Edits to a minibinder against the LPS-assembly lipoprotein LptE

The starting design was a 76-residue, three-helix minibinder set against LptE from Nitrospinota, lying mainly along one target helix and the loops and strands beside it. All structures and binding effects described here were computed, not measured in a laboratory.

Target sequence: MNYRKQWMGGVKFFVLLITLSGCGYSLSGAGKSQLPSYVHSLSIPVFINGSGQPEIHRDLTDEVRRAFISDGRIRVVDKENGDLLLKGTLNYYAVRAISFNANDLVSEYWVEIGVAVVVTDTVKGKKFLSQNMKSKWNYRVTDNVVTTEQARKDALSQSYNDLSARMVSLLIDRF

Starting binder sequence: SEKREKEEKELKRRMEKLMKKLKERGISEKVRKKAKKDMDFVLEEFRKGMPLQAGKPLLPLIYRIAIKLDKEEKAQ

From the binder's second helix, D38 and F41 lay against target V145, and E45 paired with target K153. From its third helix, L58, L61 and I62 also gathered around V145, while P57 met target Y109 and K68 formed a salt bridge with target D143. The loop between these helices, together with K3 and R4 of the first helix, reached the target loop around G52, Q53 and P54. Each design below was made from, and compared with, the current lead, initially the starting design.

1. E45M replaced a second-helix glutamate that formed a salt bridge with target K153 but also sat near the like charge of target E149. Predicted binding was essentially unchanged, and the edit was not kept. The methionine made no lasting contact with the target. Losing an attraction and a repulsion together may have left little net effect.

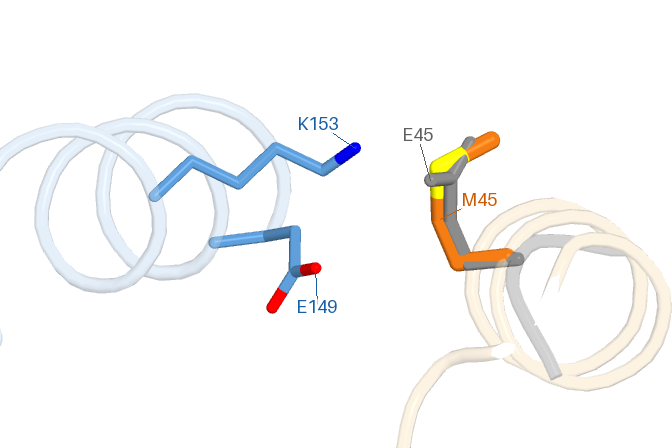
E45M beside target E149 and K153, with the old side chain in gray, the new one in orange and target residues in blue. Here and below, any dashes link polar atoms that lie close in one sampled model; the text goes by what most predictions agree on, which may be fewer bonds.

2. L52F changed a leucine at the start of the third helix that only grazed target Q53. The design scored above the current lead and took its place. Phenylalanine made equally marginal contact with that glutamine, so the contacts did not explain the gain. The larger ring may have steadied this end of the binder's helix.

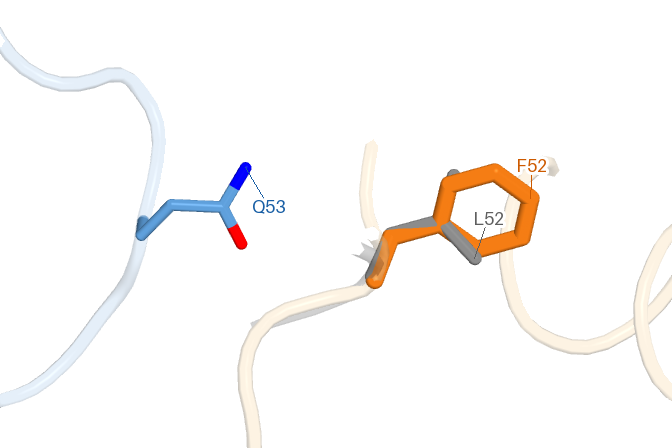
L52F and target Q53.

3. P51H altered the binder loop just before the third helix, where proline rested against target Q53 and Y93. The edit was disfavored by the calculation and set aside. Histidine retained both contacts and added a hydrogen bond from its backbone to target E55, which proline, lacking an amide hydrogen, cannot donate. In this sequence, the new bond may not have made up for the loss of proline's rigidity.

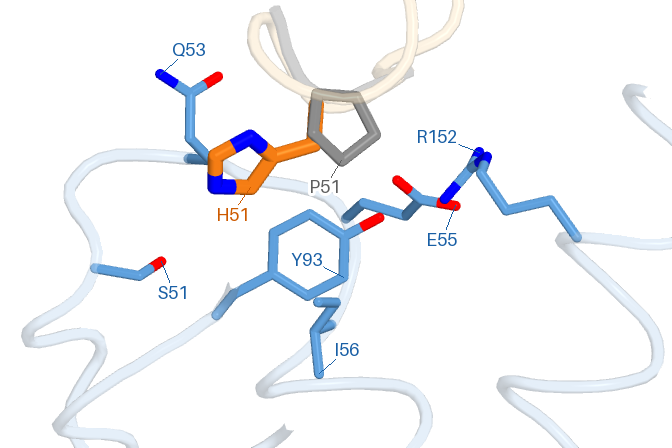
P51H among target S51, Q53, E55, I56, Y93 and R152.

4. P57I exchanged a third-helix proline that lay against target Y109. Predicted binding was improved, and this design, carrying L52F and P57I, became the current lead. Isoleucine kept the contact with Y109 and also reached target V95. Its branched hydrocarbon side chain probably covered this nonpolar patch on the target's strands more fully, and removing a proline may also have regularized the helix.

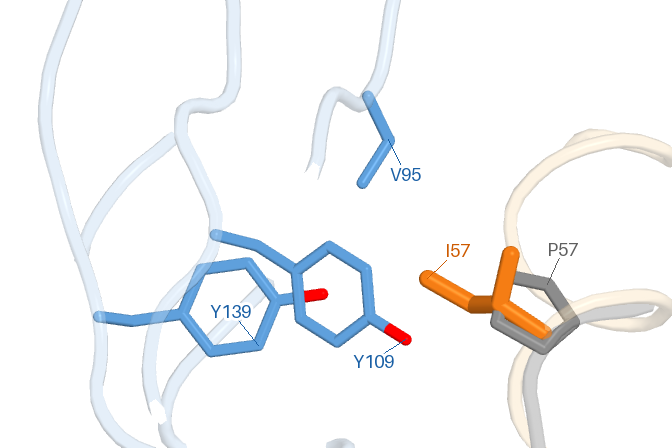
P57I near target V95, Y109 and Y139.

5. F41K put lysine in place of the second-helix phenylalanine that spanned target V145, V146 and E149. The design ranked far lower and was dropped. Lysine touched only V146, with no salt bridge to E149, and binder L58 lost its contact with V145. A flexible, charged chain was apparently a poor substitute for a broad ring covering two valines, and the disturbance seemed to spread to the neighboring helix.

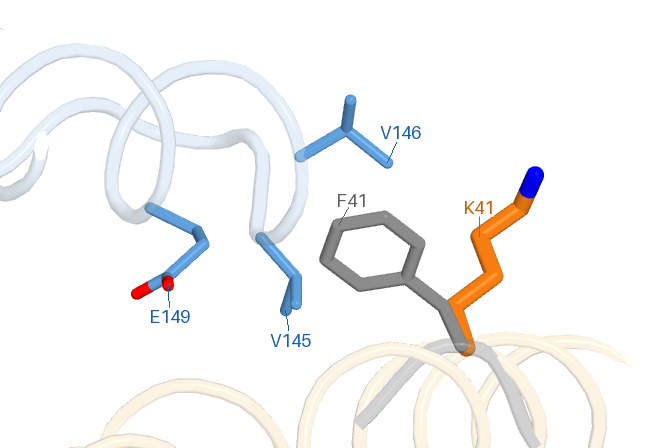
F41K opposite target V145, V146 and E149.

6. L61I and I65M were made together in the third helix. L61 had contacted target V141, V145 and T148, and I65 had lain against target D143 and N144. The pair was predicted to diminish binding sharply, and neither edit was retained. I61 kept the leucine's partners and added D143, while M65 touched D143 but not N144. Binder R64 also lost a hydrogen bond to the backbone of target V106, which it made in the current lead. The altered side-chain shapes may have shifted how the helix sat, but the loss could not be assigned to either edit alone.

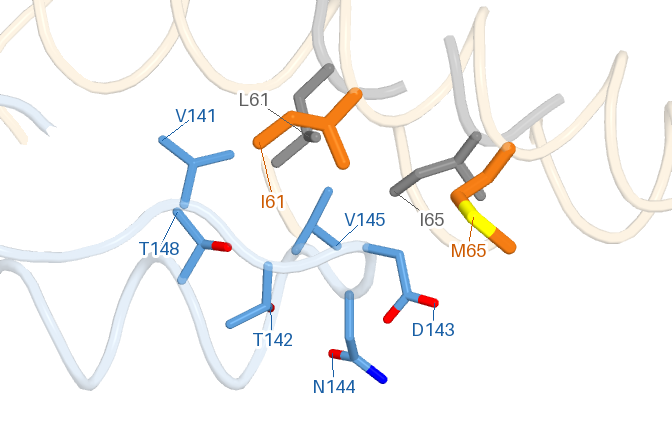
L61I and I65M with target V141, T142, D143, N144, V145 and T148.

7. Q53M and L58H also changed two third-helix residues. In the current lead, binder Q53 hydrogen-bonded to the backbone of target V95, and L58 nestled against target V145 and T148. This design scored below the current lead and went no further. M53 touched target A94 but lacked the hydrogen bond. H58 kept T148 and gave up V145, instead contacting target E149 and hydrogen-bonding to it. The lost backbone bond, the reduced nonpolar cover of V145, or both could have been responsible.

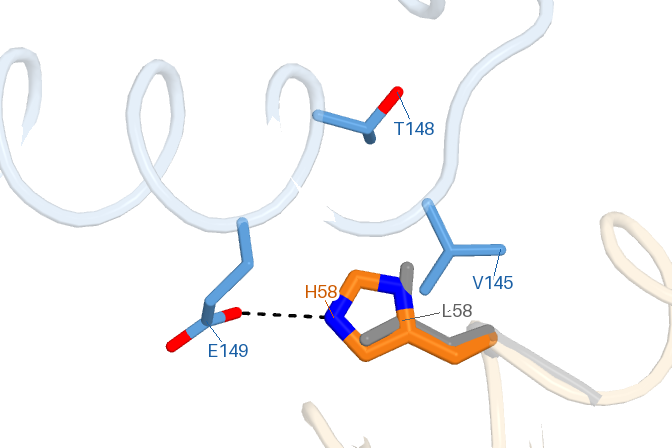
L58H beside target V145, T148 and E149.

8. G49S added a small side chain to a binder loop glycine that made only glancing contact with target P54 and E55. The design ranked about level with the current lead, which stayed in place. Serine settled against E55, and binder P51 gained a contact with target R152. The position seemed to have room for serine, although the added contacts brought no clear predicted benefit.

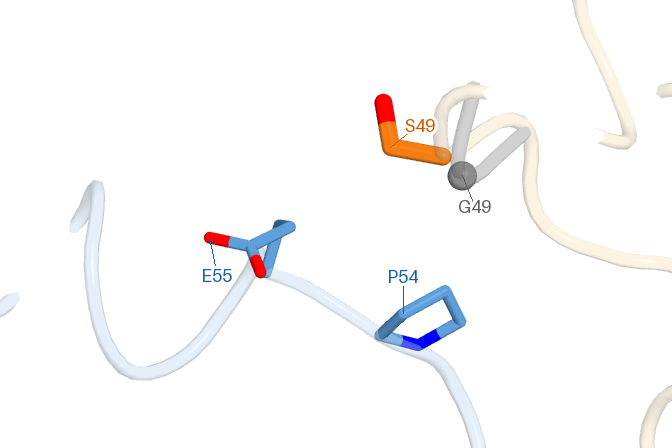
G49S near target P54 and E55.

9. Q53Y substituted tyrosine for the binder glutamine that hydrogen-bonded to the backbone of target V95. Predicted binding was reduced, so glutamine was retained. Tyrosine also bonded to that backbone and additionally leaned against V95, leaving no lost contact to explain the result. Together with design 7, this hinted that a slender polar side chain suited the edge of the target strand better than a more hydrophobic one.

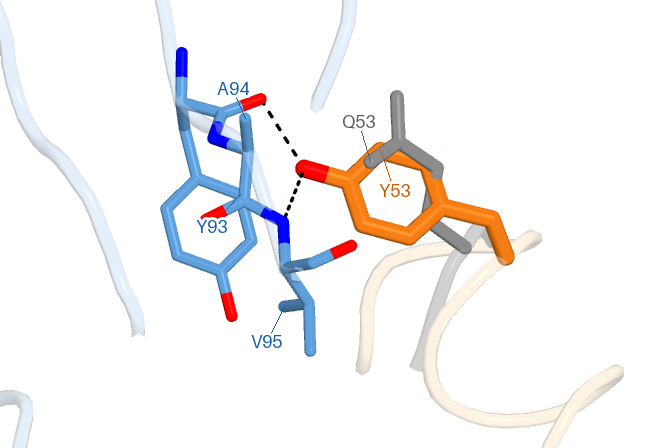
Binder Q53Y alongside target Y93, A94 and V95.

10. I62L swapped a third-helix isoleucine touching target V145 for its isomer. The calculation strongly disfavored the edit, and it was discarded. Leucine still touched V145, but the neighboring binder L61 lost both V145 and T148. Binder R64 hydrogen-bonded to the backbone of target D104 instead of V106. Moving the side chain's branch point probably repositioned the helix enough to pull L61 away from the target helix.

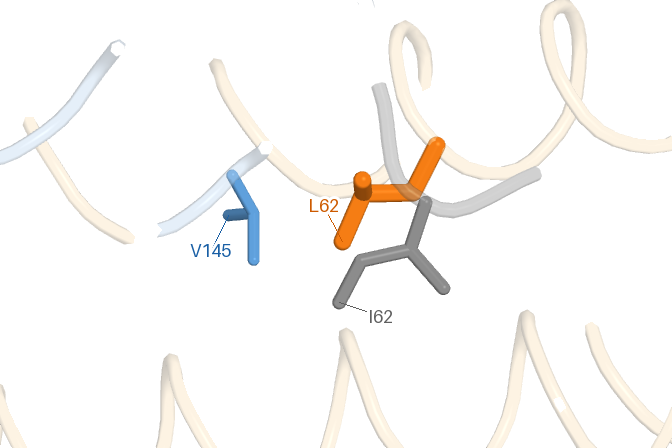
I62L and target V145.

11. D38F introduced an aromatic ring in place of a second-helix aspartate that rested against target V145. The design scored far below the current lead and was not carried forward. The complex could not be modelled with confidence, so no new contacts could be assigned. Although phenylalanine is generally a good partner for valine, there may have been no room for it among the binder side chains already surrounding V145.

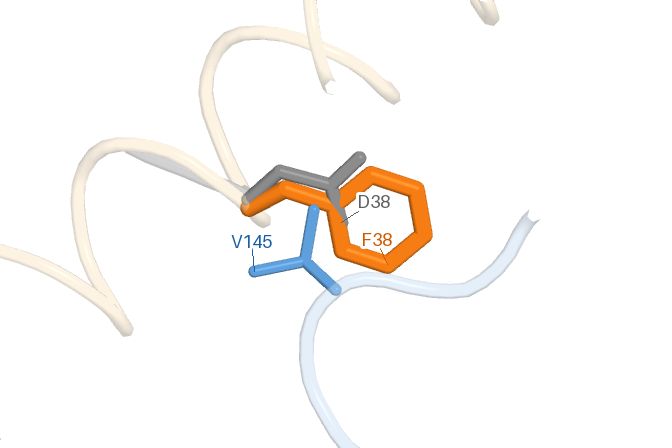
D38F near target V145, with the variant laid onto the earlier design's pose.

12. P51F replaced the binder loop proline, which contacted target Q53 and Y93, with phenylalanine. It ranked lower, and the current lead was kept. The new ring only brushed Q53 and no longer met Y93. The loop had probably given up proline's rigidity without gaining a side chain that fitted this partly polar site.

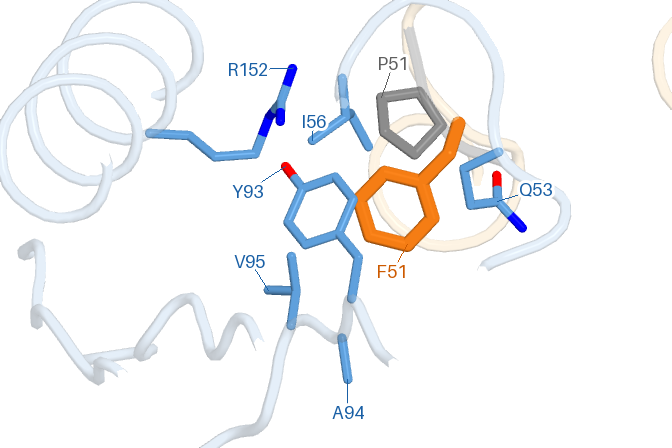
P51F among target Q53, I56, Y93, A94, V95 and R152.

13. E24K and P51H were combined. E24, in the first helix, had no persistent target contact, while P51 sat against target Q53 and Y93. Together the edits were predicted to boost binding, and the design became the current lead. K24 likewise stayed clear of the target. H51 kept the proline's contacts and bonded through its backbone to target E55. Binder E7 gained a hydrogen bond to target Q53 and binder G49 a backbone-to-backbone bond with E55, while I62 lost its contact with V145. The richer hydrogen bonding to the target loop may have explained the gain. However, P51H had been disfavored in design 3, which lacked both K24 and I57, so its value may have depended on either of them. Neither new edit could be credited alone.

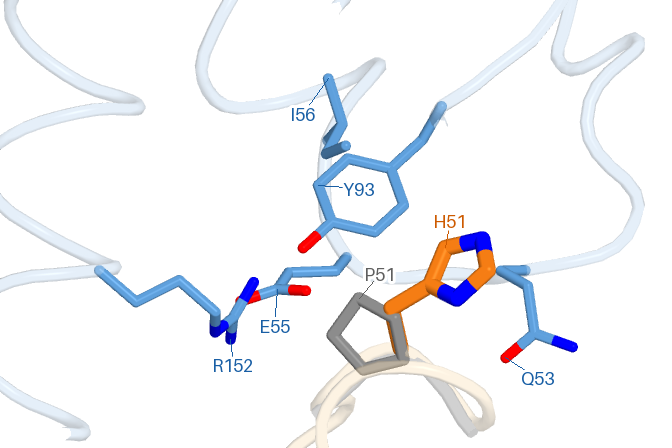
P51H, from the design that also carried E24K, with target Q53, E55, I56, Y93 and R152.

14. H51P and I57P restored both original prolines. H51 had contacted target Q53 and Y93 and bonded to E55, and I57 had covered target V95 and Y109. Predicted binding was reduced, so H51 and I57 remained. P51 kept Q53 and Y93 but lost the bond to E55, and P57 reached only Y109. The hydrogen bonds from binder E7 and G49 disappeared too, although K24 was still present. This suggested that K24 alone did not sustain that network. The separate costs of the two prolines were unresolved, though design 4 had already favored isoleucine at 57.

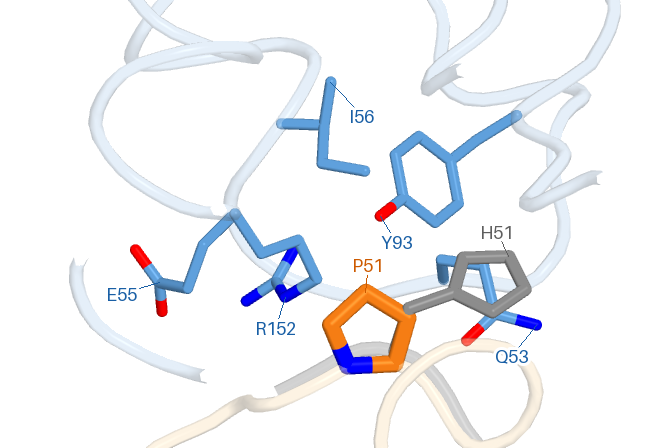
H51P with target Q53, E55, I56, Y93 and R152.

15. R4K exchanged a first-helix arginine that, in the current lead, hydrogen-bonded to target Q53 and lay against target P54. The edit was disfavored by the calculation and not adopted. Lysine made only faint contact with Q53. Binder K3 lost its bond to the backbone of target G52, the backbone of binder F52 lost its bond to target Q53, and binder M50 left target E149. H51 gained hydrogen bonds to target S51 and E55, evidently without compensating. Since the charge was preserved, arginine's reach and flat, multiply bonding guanidinium group were probably what mattered.

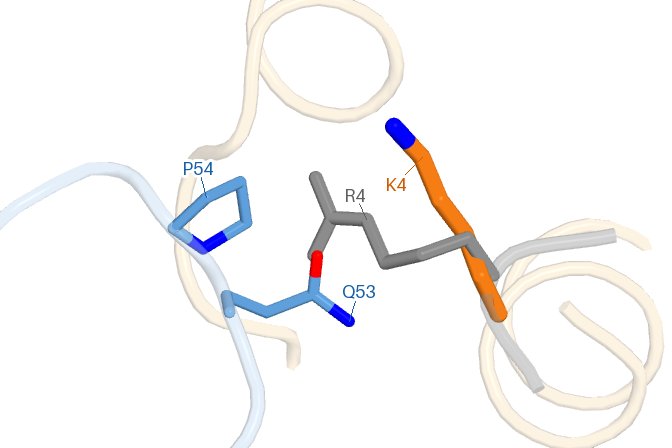
R4K beside target Q53 and P54.

Design 13 was the best overall, carrying E24K, P51H, L52F and P57I. It ranked far higher than the starting design, and its interface was predicted with confidence.

Final binder sequence: SEKREKEEKELKRRMEKLMKKLKKRGISEKVRKKAKKDMDFVLEEFRKGMHFQAGKILLPLIYRIAIKLDKEEKAQ

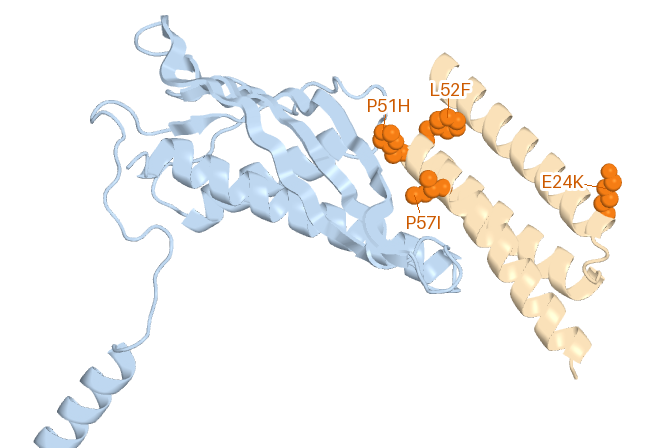
The final complex, with the target in pale blue, the binder in pale orange and side chains that differ from the start as orange spheres.

Overall, the predictions favored a closely fitted nonpolar core around target V145, V146 and T148, supplied by binder F41, L58 and L61, with the small D38 alongside and isoleucine retained at 62. The largest predicted losses came from adding charge at 41, adding bulk at 38, or reshaping side chains at 62 or at 61 and 65 together. On the target's strands, V95 and Y109 were better served by isoleucine than proline at binder position 57, and glutamine was preferred at 53, although it had no steady contact in the final model. At the target loop from G52 to E55, the predictions favored hydrogen bonding from binder K3, R4, E7 and the backbones of G49, H51 and F52. There they favored arginine over lysine at 4 and phenylalanine over leucine at 52, disfavored phenylalanine at 51, and supported histidine at 51 only in the company of K24 and I57. Positions 45 and 49 tolerated the edits tried, so the calculation placed more value on the fit around V145 and the bonds to the target loop than on extra contacts for their own sake.